# Substitutions in a nanobody directed at a *Hyphomicrobium* PepSY domain

The target was a PepSY domain-containing protein from *Hyphomicrobium*, and the binder was a nanobody (VHH).

Target sequence: MHRLHRRCTFAAALFAMLAGGFAHADDVGPETAKRLLSEGRIKPLSEILDAVRSQVAGEMLEVELELEKTGYVYELKLLRPDGKVQEIEADAASGKILKIEDDD

Starting nanobody: QVQLQESGGGLVQAGGSLRLSCAASGSTSGIYLMGWYRQAPGKQRELVAAISTSGTTYYANSVKGRFTISRDNAANTVYLQMNSLKPEDTAVYYCNVYKLESTVFFEKYWGQGTQVTVSS

A model of the two together, with the target as the first chain:
């Protein structure tokens, strides 16, 4: 699958392998993300966060950049003041917010 | 790099109190969230409390009303006051910080953990 099923093994994602890396495909690590940004193929994370924060107050707990069949996608998790986590997906090339939902 | 030093754990009877401290040192600019997670044997690590640079606080439902998080921004130190402790609070408590590193990435830093044991 193009997308690693982070959710199904997410409990284990607190293990060392999630820190700093998304191992298997390694399609979009930090160096690749910086190159994509410099080439104008993705929008900066700050632009995505500005759009999201107009709708949701919170602090970023996780960000992943993934290559899917439809293109690059930012996946974010935000900690809300009530202690709940909200999951957001955004098209990285256009900056369009695709989904905002509770992480349960 | 950020180094985290935890202290304040120990053994306490149910109903008692403990105060945890965690000091961050090193490259601390860009830290936007400091907090505490805990992990009991055989369970997943879970968020306990967090506090932003502006002082906004975040608590797990299981600790609301009993635990209070605070921070000293000048000392880059976060505190967790734990009152009305229950045996269910027994766990290793980990200090944690989130630091913005770039326009597309952030880093999480973890302490080594401090044991809290609440006996009945």
């Amino acid at each position: 699958m193009h997308r690693l099923h982070r959710r199904c093994t997410f409990a284990a994602a607190l293990f060392a392998m999630l820190a700093g890396g998304f191992a298997h495909a390694d399609d979009v690590g930090p160096e690749t993300a910086k190159r994509l940004l410099s080439e104008g193929r993705i929008k900066p994370l700050s632009e995505i966060l500005d759009a999201v924060r107009s709708q949701v107050a919170g602090e970023m707990l996780e960000v992943e950049l993934e290559l899917e069949k439809t293109g690059y996608v930012y996946e974010l998790k935000l900690l809300r003041p009530d202690g709940k986590v909200q999951e957001i997906e955004a098209d990285a090339a256009s900056g369009k917010i695709l989904k905002i939902e509770d992480d349960d | 790099q950020v180094q985290l030093q935890e202290s304040g754990g120990g053994l306490v009877q149910a109903g008692g109190s403990l105060r945890l401290s965690c000091a961050a040192s090193g490259s601390t600019s860009g830290i936007y969230l400091m907090g505490w997670y805990r992990q009991a044997p055989g369970k997943q690590r879970e968020l306990v409390a967090a506090i932003s640079t502006s002082g906004t606080t975040y608590y797990a439902n299981s600790v609301k009303g009993r635990f209070t998080i605070s921070r000293d921004n000048a000392a880059n130190t976060v505190y967790l006051q734990m009152n009305s402790l229950k045996p269910e609070d027994t766990a290793v408590y980990y200090c944690n910080v989130y630091k913005l590193e770039s326009t597309v990435f952030f880093e999480k830093y973890w302490g080594q953990g401090t044991q809290v044991t609440v006996s009945s």

The site combined a helical surface (target P30, A33, K34, L37 and L45), a strand mixing acidic and hydrophobic side chains (E59 to V63), and a patch formed by L79, R80 and P81. Numbering is sequential along each chain and follows no antibody scheme.

All structures and binding effects described here were predicted by computation, and none was measured in a laboratory. Each mutant was built on, and compared with, the best design so far, termed the incumbent.

## K108F

In the binder's CDR3, K108 only grazed target L61 and E62. The K108F mutant underperformed in silico by a wide margin and could not be placed reliably on the target. Positive charge near E62 may have mattered more than the light contact suggested.

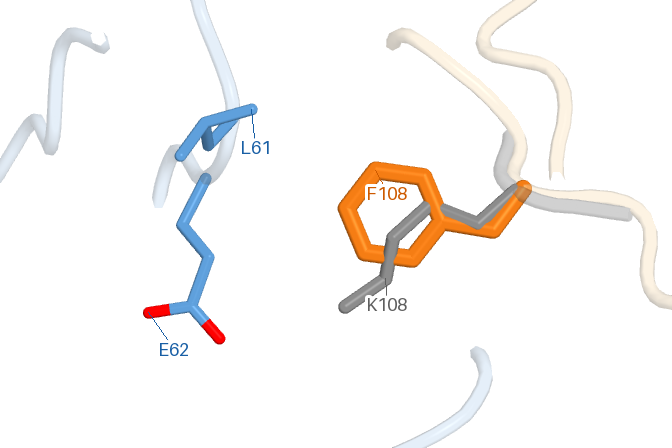
K108F laid onto the earlier pose near target L61 and E62, with the old side chain gray, the new one orange and target residues blue. Each close-up shows one of several predicted models, with close polar atoms joined by dashes; the text follows the consensus of the predictions, so the two can differ.

## L33H

L33, in CDR1, rested against target E59. With histidine there, the design underperformed in silico, and its binding mode was uncertain. A polar ring may fit this space less well than a branched aliphatic chain.

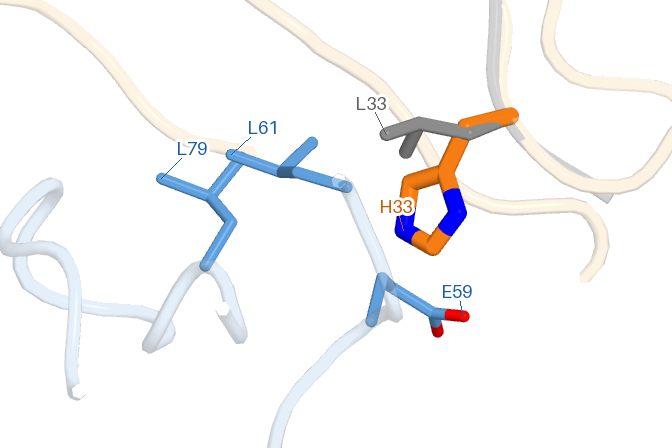
L33H laid onto the earlier pose, with target E59, L61 and L79.

## Y32D and F106E

Y32 in CDR1 lay against target M60 and hydrogen-bonded to its backbone, while F106 in CDR3 covered target M60 to V63. Making both acidic gave a mutant that greatly underperformed in silico. No dependable pose emerged. Carboxylates probably suited this already acidic strand poorly, although their separate effects were unknown.

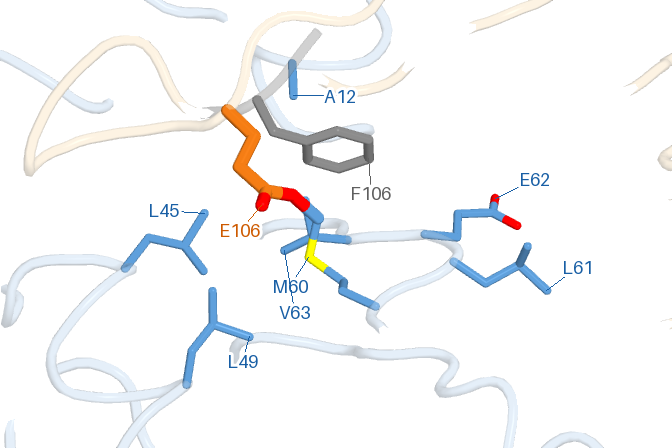
F106E among target L45 and M60 to V63.

## V104G and F106E

Here F106E accompanied glycine in place of CDR3 V104, which touched target A33 and L37. The pair underperformed severely in silico and left the complex poorly defined, plausibly because hydrophobic packing was removed from both helix and strand.

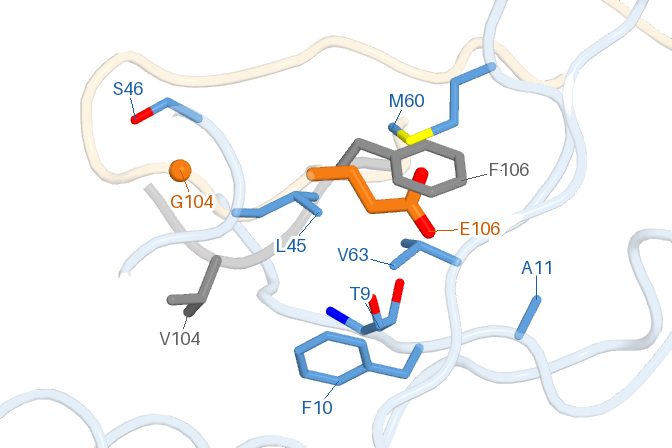
V104G and F106E, with target L45, M60 and V63.

## Y98F

Y98, in CDR3, leaned on target L61, and phenylalanine removed only its hydroxyl. In silico, the mutant underperformed by a large margin, with no trustworthy pose. The original contact did not explain this, though a polar tip may have been useful here.

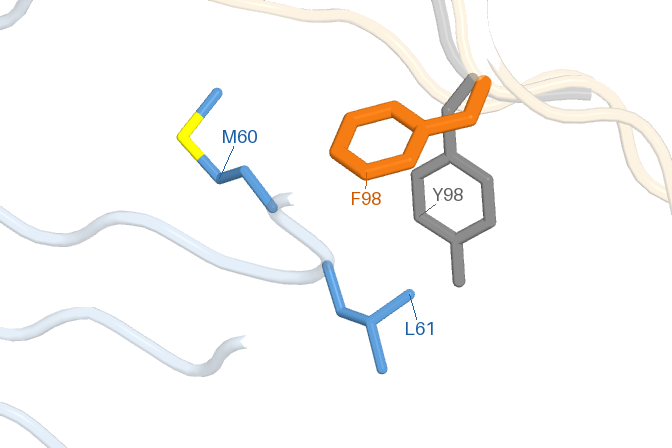
Y98F laid onto the earlier pose beside target M60 and L61.

## Y59E and T103I

Y59 in CDR2 brushed target D82 and G83, and T103 in CDR3 made a backbone-to-backbone hydrogen bond with target L45. The double mutant greatly underperformed in silico and had no reliable placement. Glutamate may have been repelled by D82, or isoleucine may have disturbed the backbone pairing.

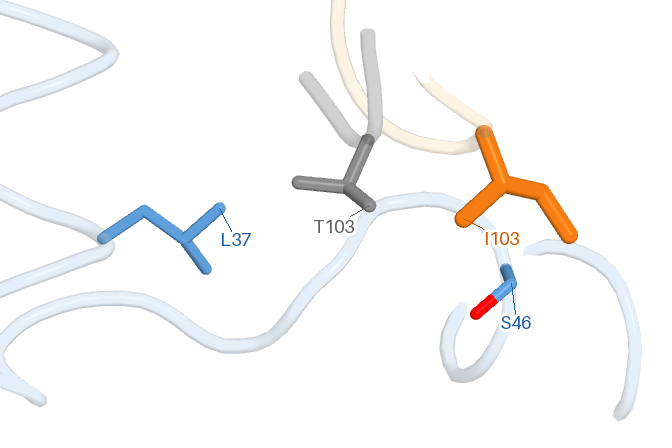
T103I near target L37 and S46.

## L33M

Methionine replaced the binder's L33, the neighbor of target E59. This mutant underperformed in silico, and its pose was doubtful. Taken with L33H, the result suggested that leucine's shape mattered, since hydrophobicity alone was insufficient.

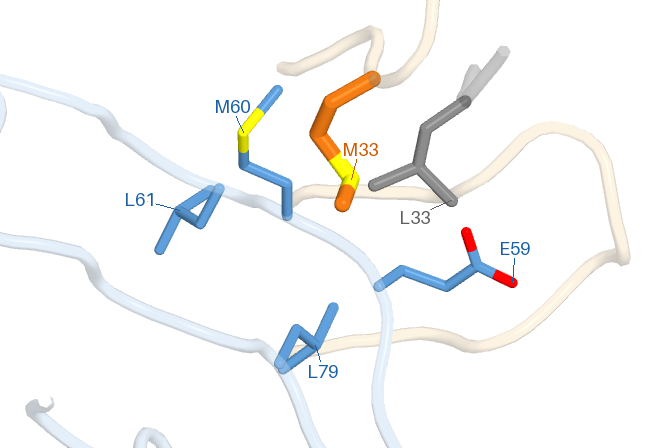
L33M with target E59, M60, L61 and L79.

## Y98R and F106L

These substitutions replaced the CDR3 aromatics that contacted target L61 (Y98) and M60 to V63 (F106). Together they outperformed the starting design in silico, and the mutant became the incumbent.

R98 still lay against L61, but added a hydrogen bond to its backbone and a salt bridge with target E62. L106 retained M60, E62 and V63, and binder S52 came to touch target E59. Arginine's polar tip offered a likely explanation, consistent with Y98F, but neither substitution was tested alone.

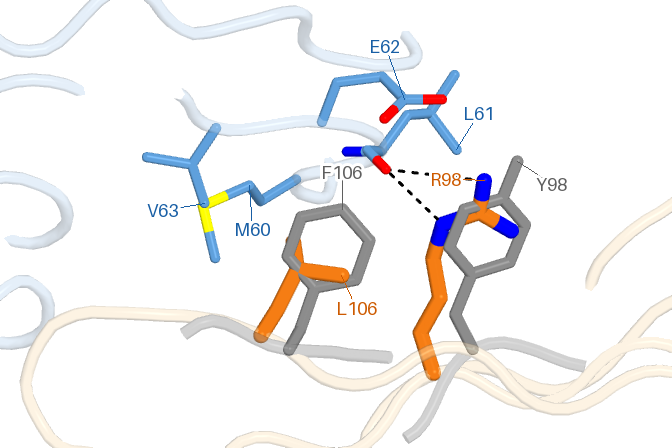
Y98R and F106L along target M60 to V63.

## T103P

Proline replaced binder T103, whose contact was the backbone hydrogen bond with target L45. The mutant outperformed the incumbent in silico and succeeded it. P103 preserved the bond, necessarily through its carbonyl, and added packing against target L37. The ring may also have stiffened the loop in a favorable shape, as isoleucine could not.

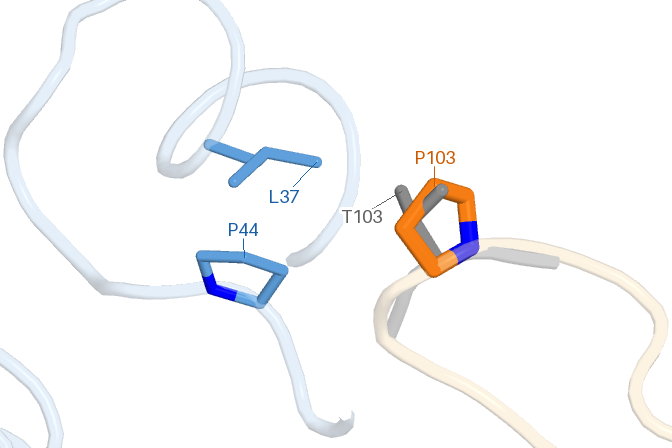
T103P beside target L37 and P44.

## L33E and V104F

Binder L33 touched target E59, and V104 now nestled against target A33, K34 and L37. With glutamate and phenylalanine in their places, the design underperformed heavily in silico. It adopted a different pose, in which E33 formed a salt bridge with target R53 and F104 met A33, L65 and Y74. Charge repulsion at E59 or excess bulk at the helix could have forced the move.

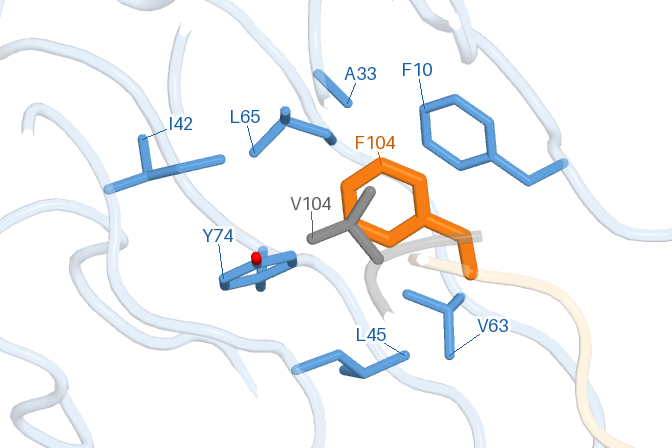
V104F among target A33, L65 and Y74.

## V104A

Alanine shortened binder V104, which contacted target A33, K34 and L37. The mutant underperformed in silico. A104 touched only target Y74, suggesting that valine's methyl groups were needed to engage the helix.

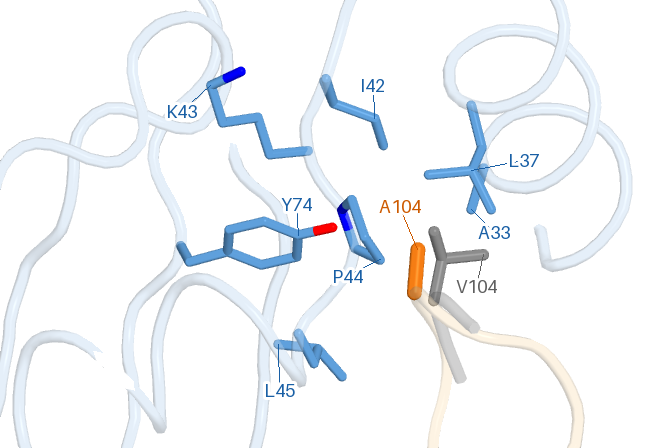
V104A with target A33, L37 and Y74.

## S52R and R98M

S52 in CDR2 touched target E59, while binder R98 bonded to the L61 backbone and paired with E62. This combination underperformed the incumbent considerably in silico. R52 gained a salt bridge with E59, and binder Y58 a hydrogen bond to it, but M98 kept only the packing on L61. The new bonds apparently could not replace those lost, although R52 may have carried its own cost.

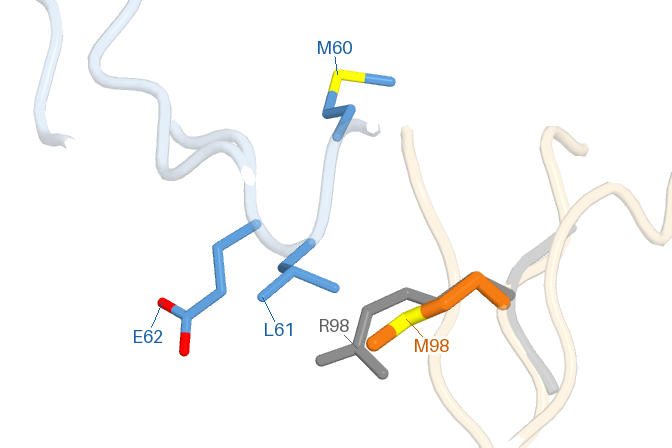
R98M beside target M60, L61 and E62.

## F105P and K108R

In CDR3, F105 lay on target P30, and K108 by now formed a salt bridge with target E62. The double mutant underperformed sharply in silico, without a credible pose. Because arginine conserved the charge, losing the aromatic ring or placing another proline in the loop seemed the likelier cause, though this was not isolated.

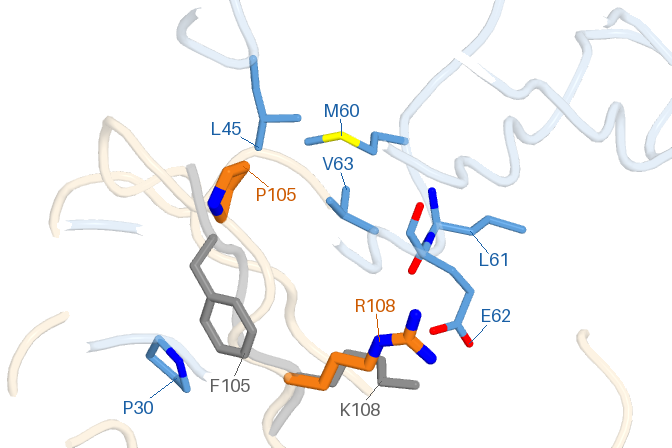
F105P and K108R laid onto the earlier pose, with target P30 and E62.

## Y32R and Y58R

Binder Y32 held target M60, and Y58 in CDR2 spanned target E59, L79, R80 and P81. Arginine at both positions greatly underperformed in silico, and the pose shifted.

R32 exchanged M60 for a salt bridge with E59. R58 touched target L79 and V85 and bonded to the G83 backbone. Binder L33 moved from E59 to L61, and framework L47 left L79. The added charges apparently made poor replacements for the rings that had helped position the nanobody.

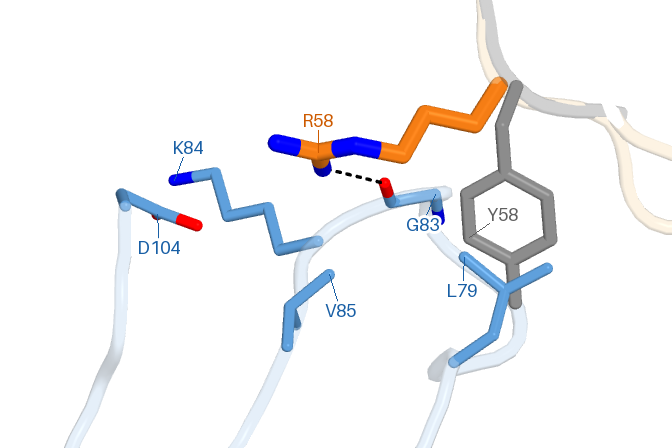
Y58R with target L79, G83 and V85, the old binder laid onto the new pose.

## Y58L

Leucine alone replaced binder Y58, with its contacts to target E59 and L79 to P81. In silico, the mutant underperformed by a wide margin. The pose slid, leaving L58 on target L79 and V85 and parting binder L33 from E59. A broad ring was probably needed to bridge this surface.

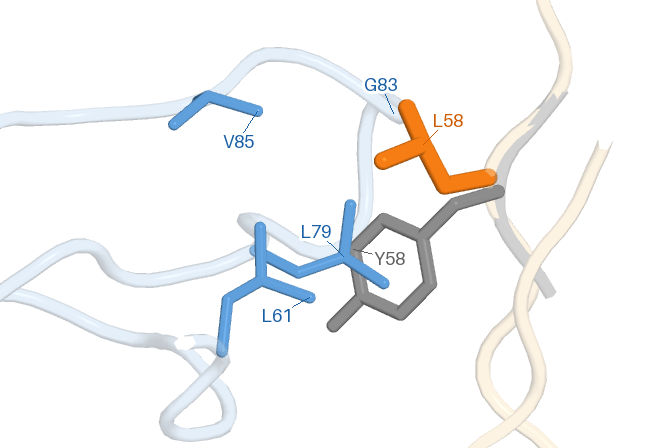
Y58L with target L79 and V85, the old binder laid onto the new pose.

## S52L and V104L

Leucines replaced binder S52, next to target E59, and V104, against target A33, K34 and L37. The pair underperformed severely in silico. L52 still touched E59, but L104 retained only L37. In the shifted pose, binder S54 and T56 hydrogen-bonded to E59, while Y32 lost its bond to M60 and L47 left L79. Either larger side chain could have displaced the binder.

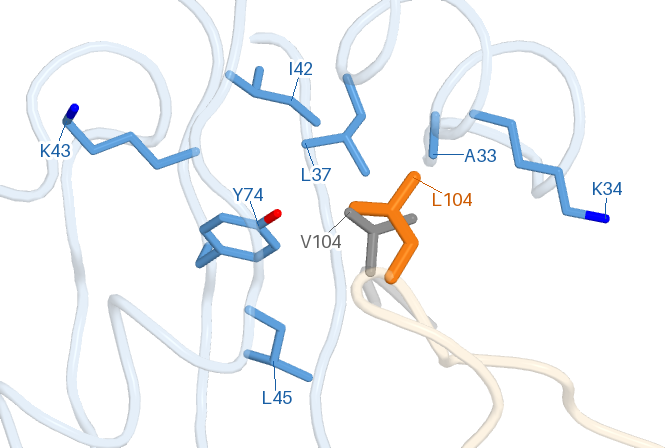
V104L with target A33, K34 and L37.

## Y32H and Y59L

Binder Y32 packed against target M60 and bonded to its backbone, whereas Y59 hardly reached D82 and G83. This mutant outperformed the incumbent in silico and was carried forward.

H32 kept both interactions with M60, and L59 had no persistent contact. Binder V104 additionally reached target I42, and L106 reached L61. A smaller hydrogen-bonding ring may have let CDR3 settle closer, but the credit could not be divided between the substitutions.

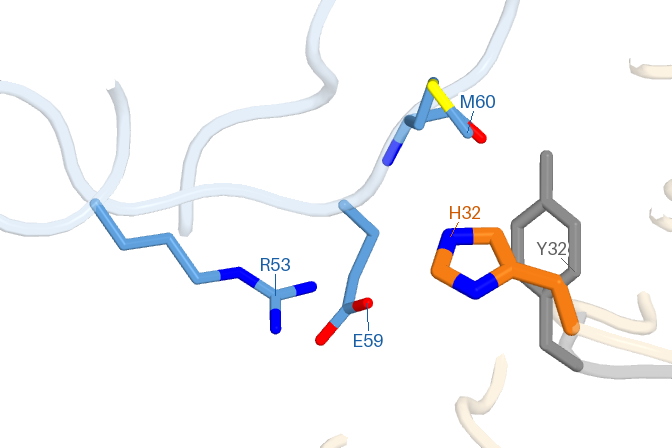
Y32H with target R53, E59 and M60.

## E107R

E107, in CDR3, had no lasting contact with the target. Reversing its charge outperformed the incumbent in silico, and the substitution was retained. R107 also lacked a steady contact, so direct interactions did not explain the gain. Longer-range attraction to the acidic target was one possibility.

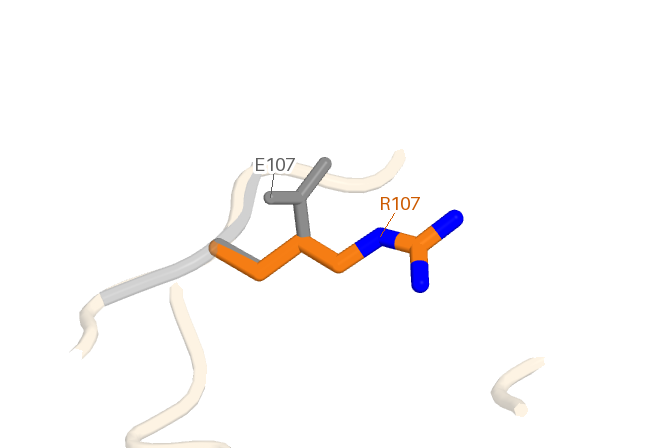
E107R, with no target residue close enough to be drawn.

## The final design and what the target favors

The best design carried Y32H, Y59L, Y98R, T103P, F106L and E107R. It greatly outperformed the starting nanobody in silico, and its interface was predicted with confidence.

Final nanobody: QVQLQESGGGLVQAGGSLRLSCAASGSTSGIHLMGWYRQAPGKQRELVAAISTSGTTYLANSVKGRFTISRDNAANTVYLQMNSLKPEDTAVYYCNVRKLESPVFLRKYWGQGTQVTVSS

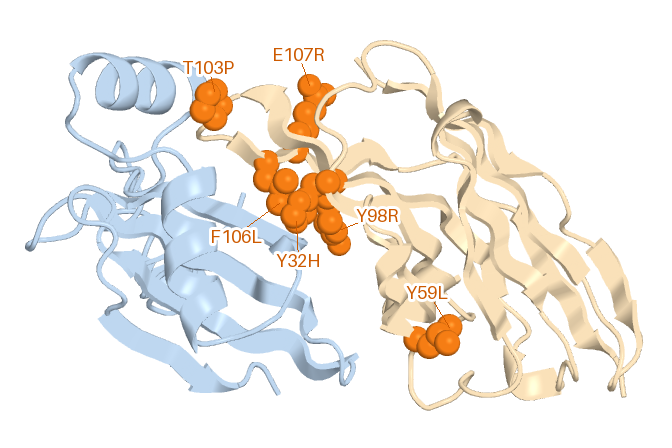
The final complex, with the target pale blue, the binder pale orange and side chains that differ from the start as orange spheres.

Along the target's E59 to V63 strand, the predictions favored a hydrogen-bonding ring at binder position 32, leucine at 33 and a hydrophobic residue at 106. They also favored arginine at 98, which bonded to the L61 backbone, and lysine at 108, which held the salt bridge with E62 in the final model. On the helical surface, they favored proline at 103, with its backbone bond to L45, and valine at 104, with F105 retained over P30. Tyrosine at 58 linked target E59 to the L79 to P81 patch, and positive charge was preferred at 107.

The predictions disfavored removing the polar tip at 98, the charge at 108 or the ring at 58, as well as shrinking V104. Acidic residues facing the strand and larger residues at 52 or 104 also fared poorly, though only in combinations. New salt bridges brought no net predicted benefit when established contacts were lost.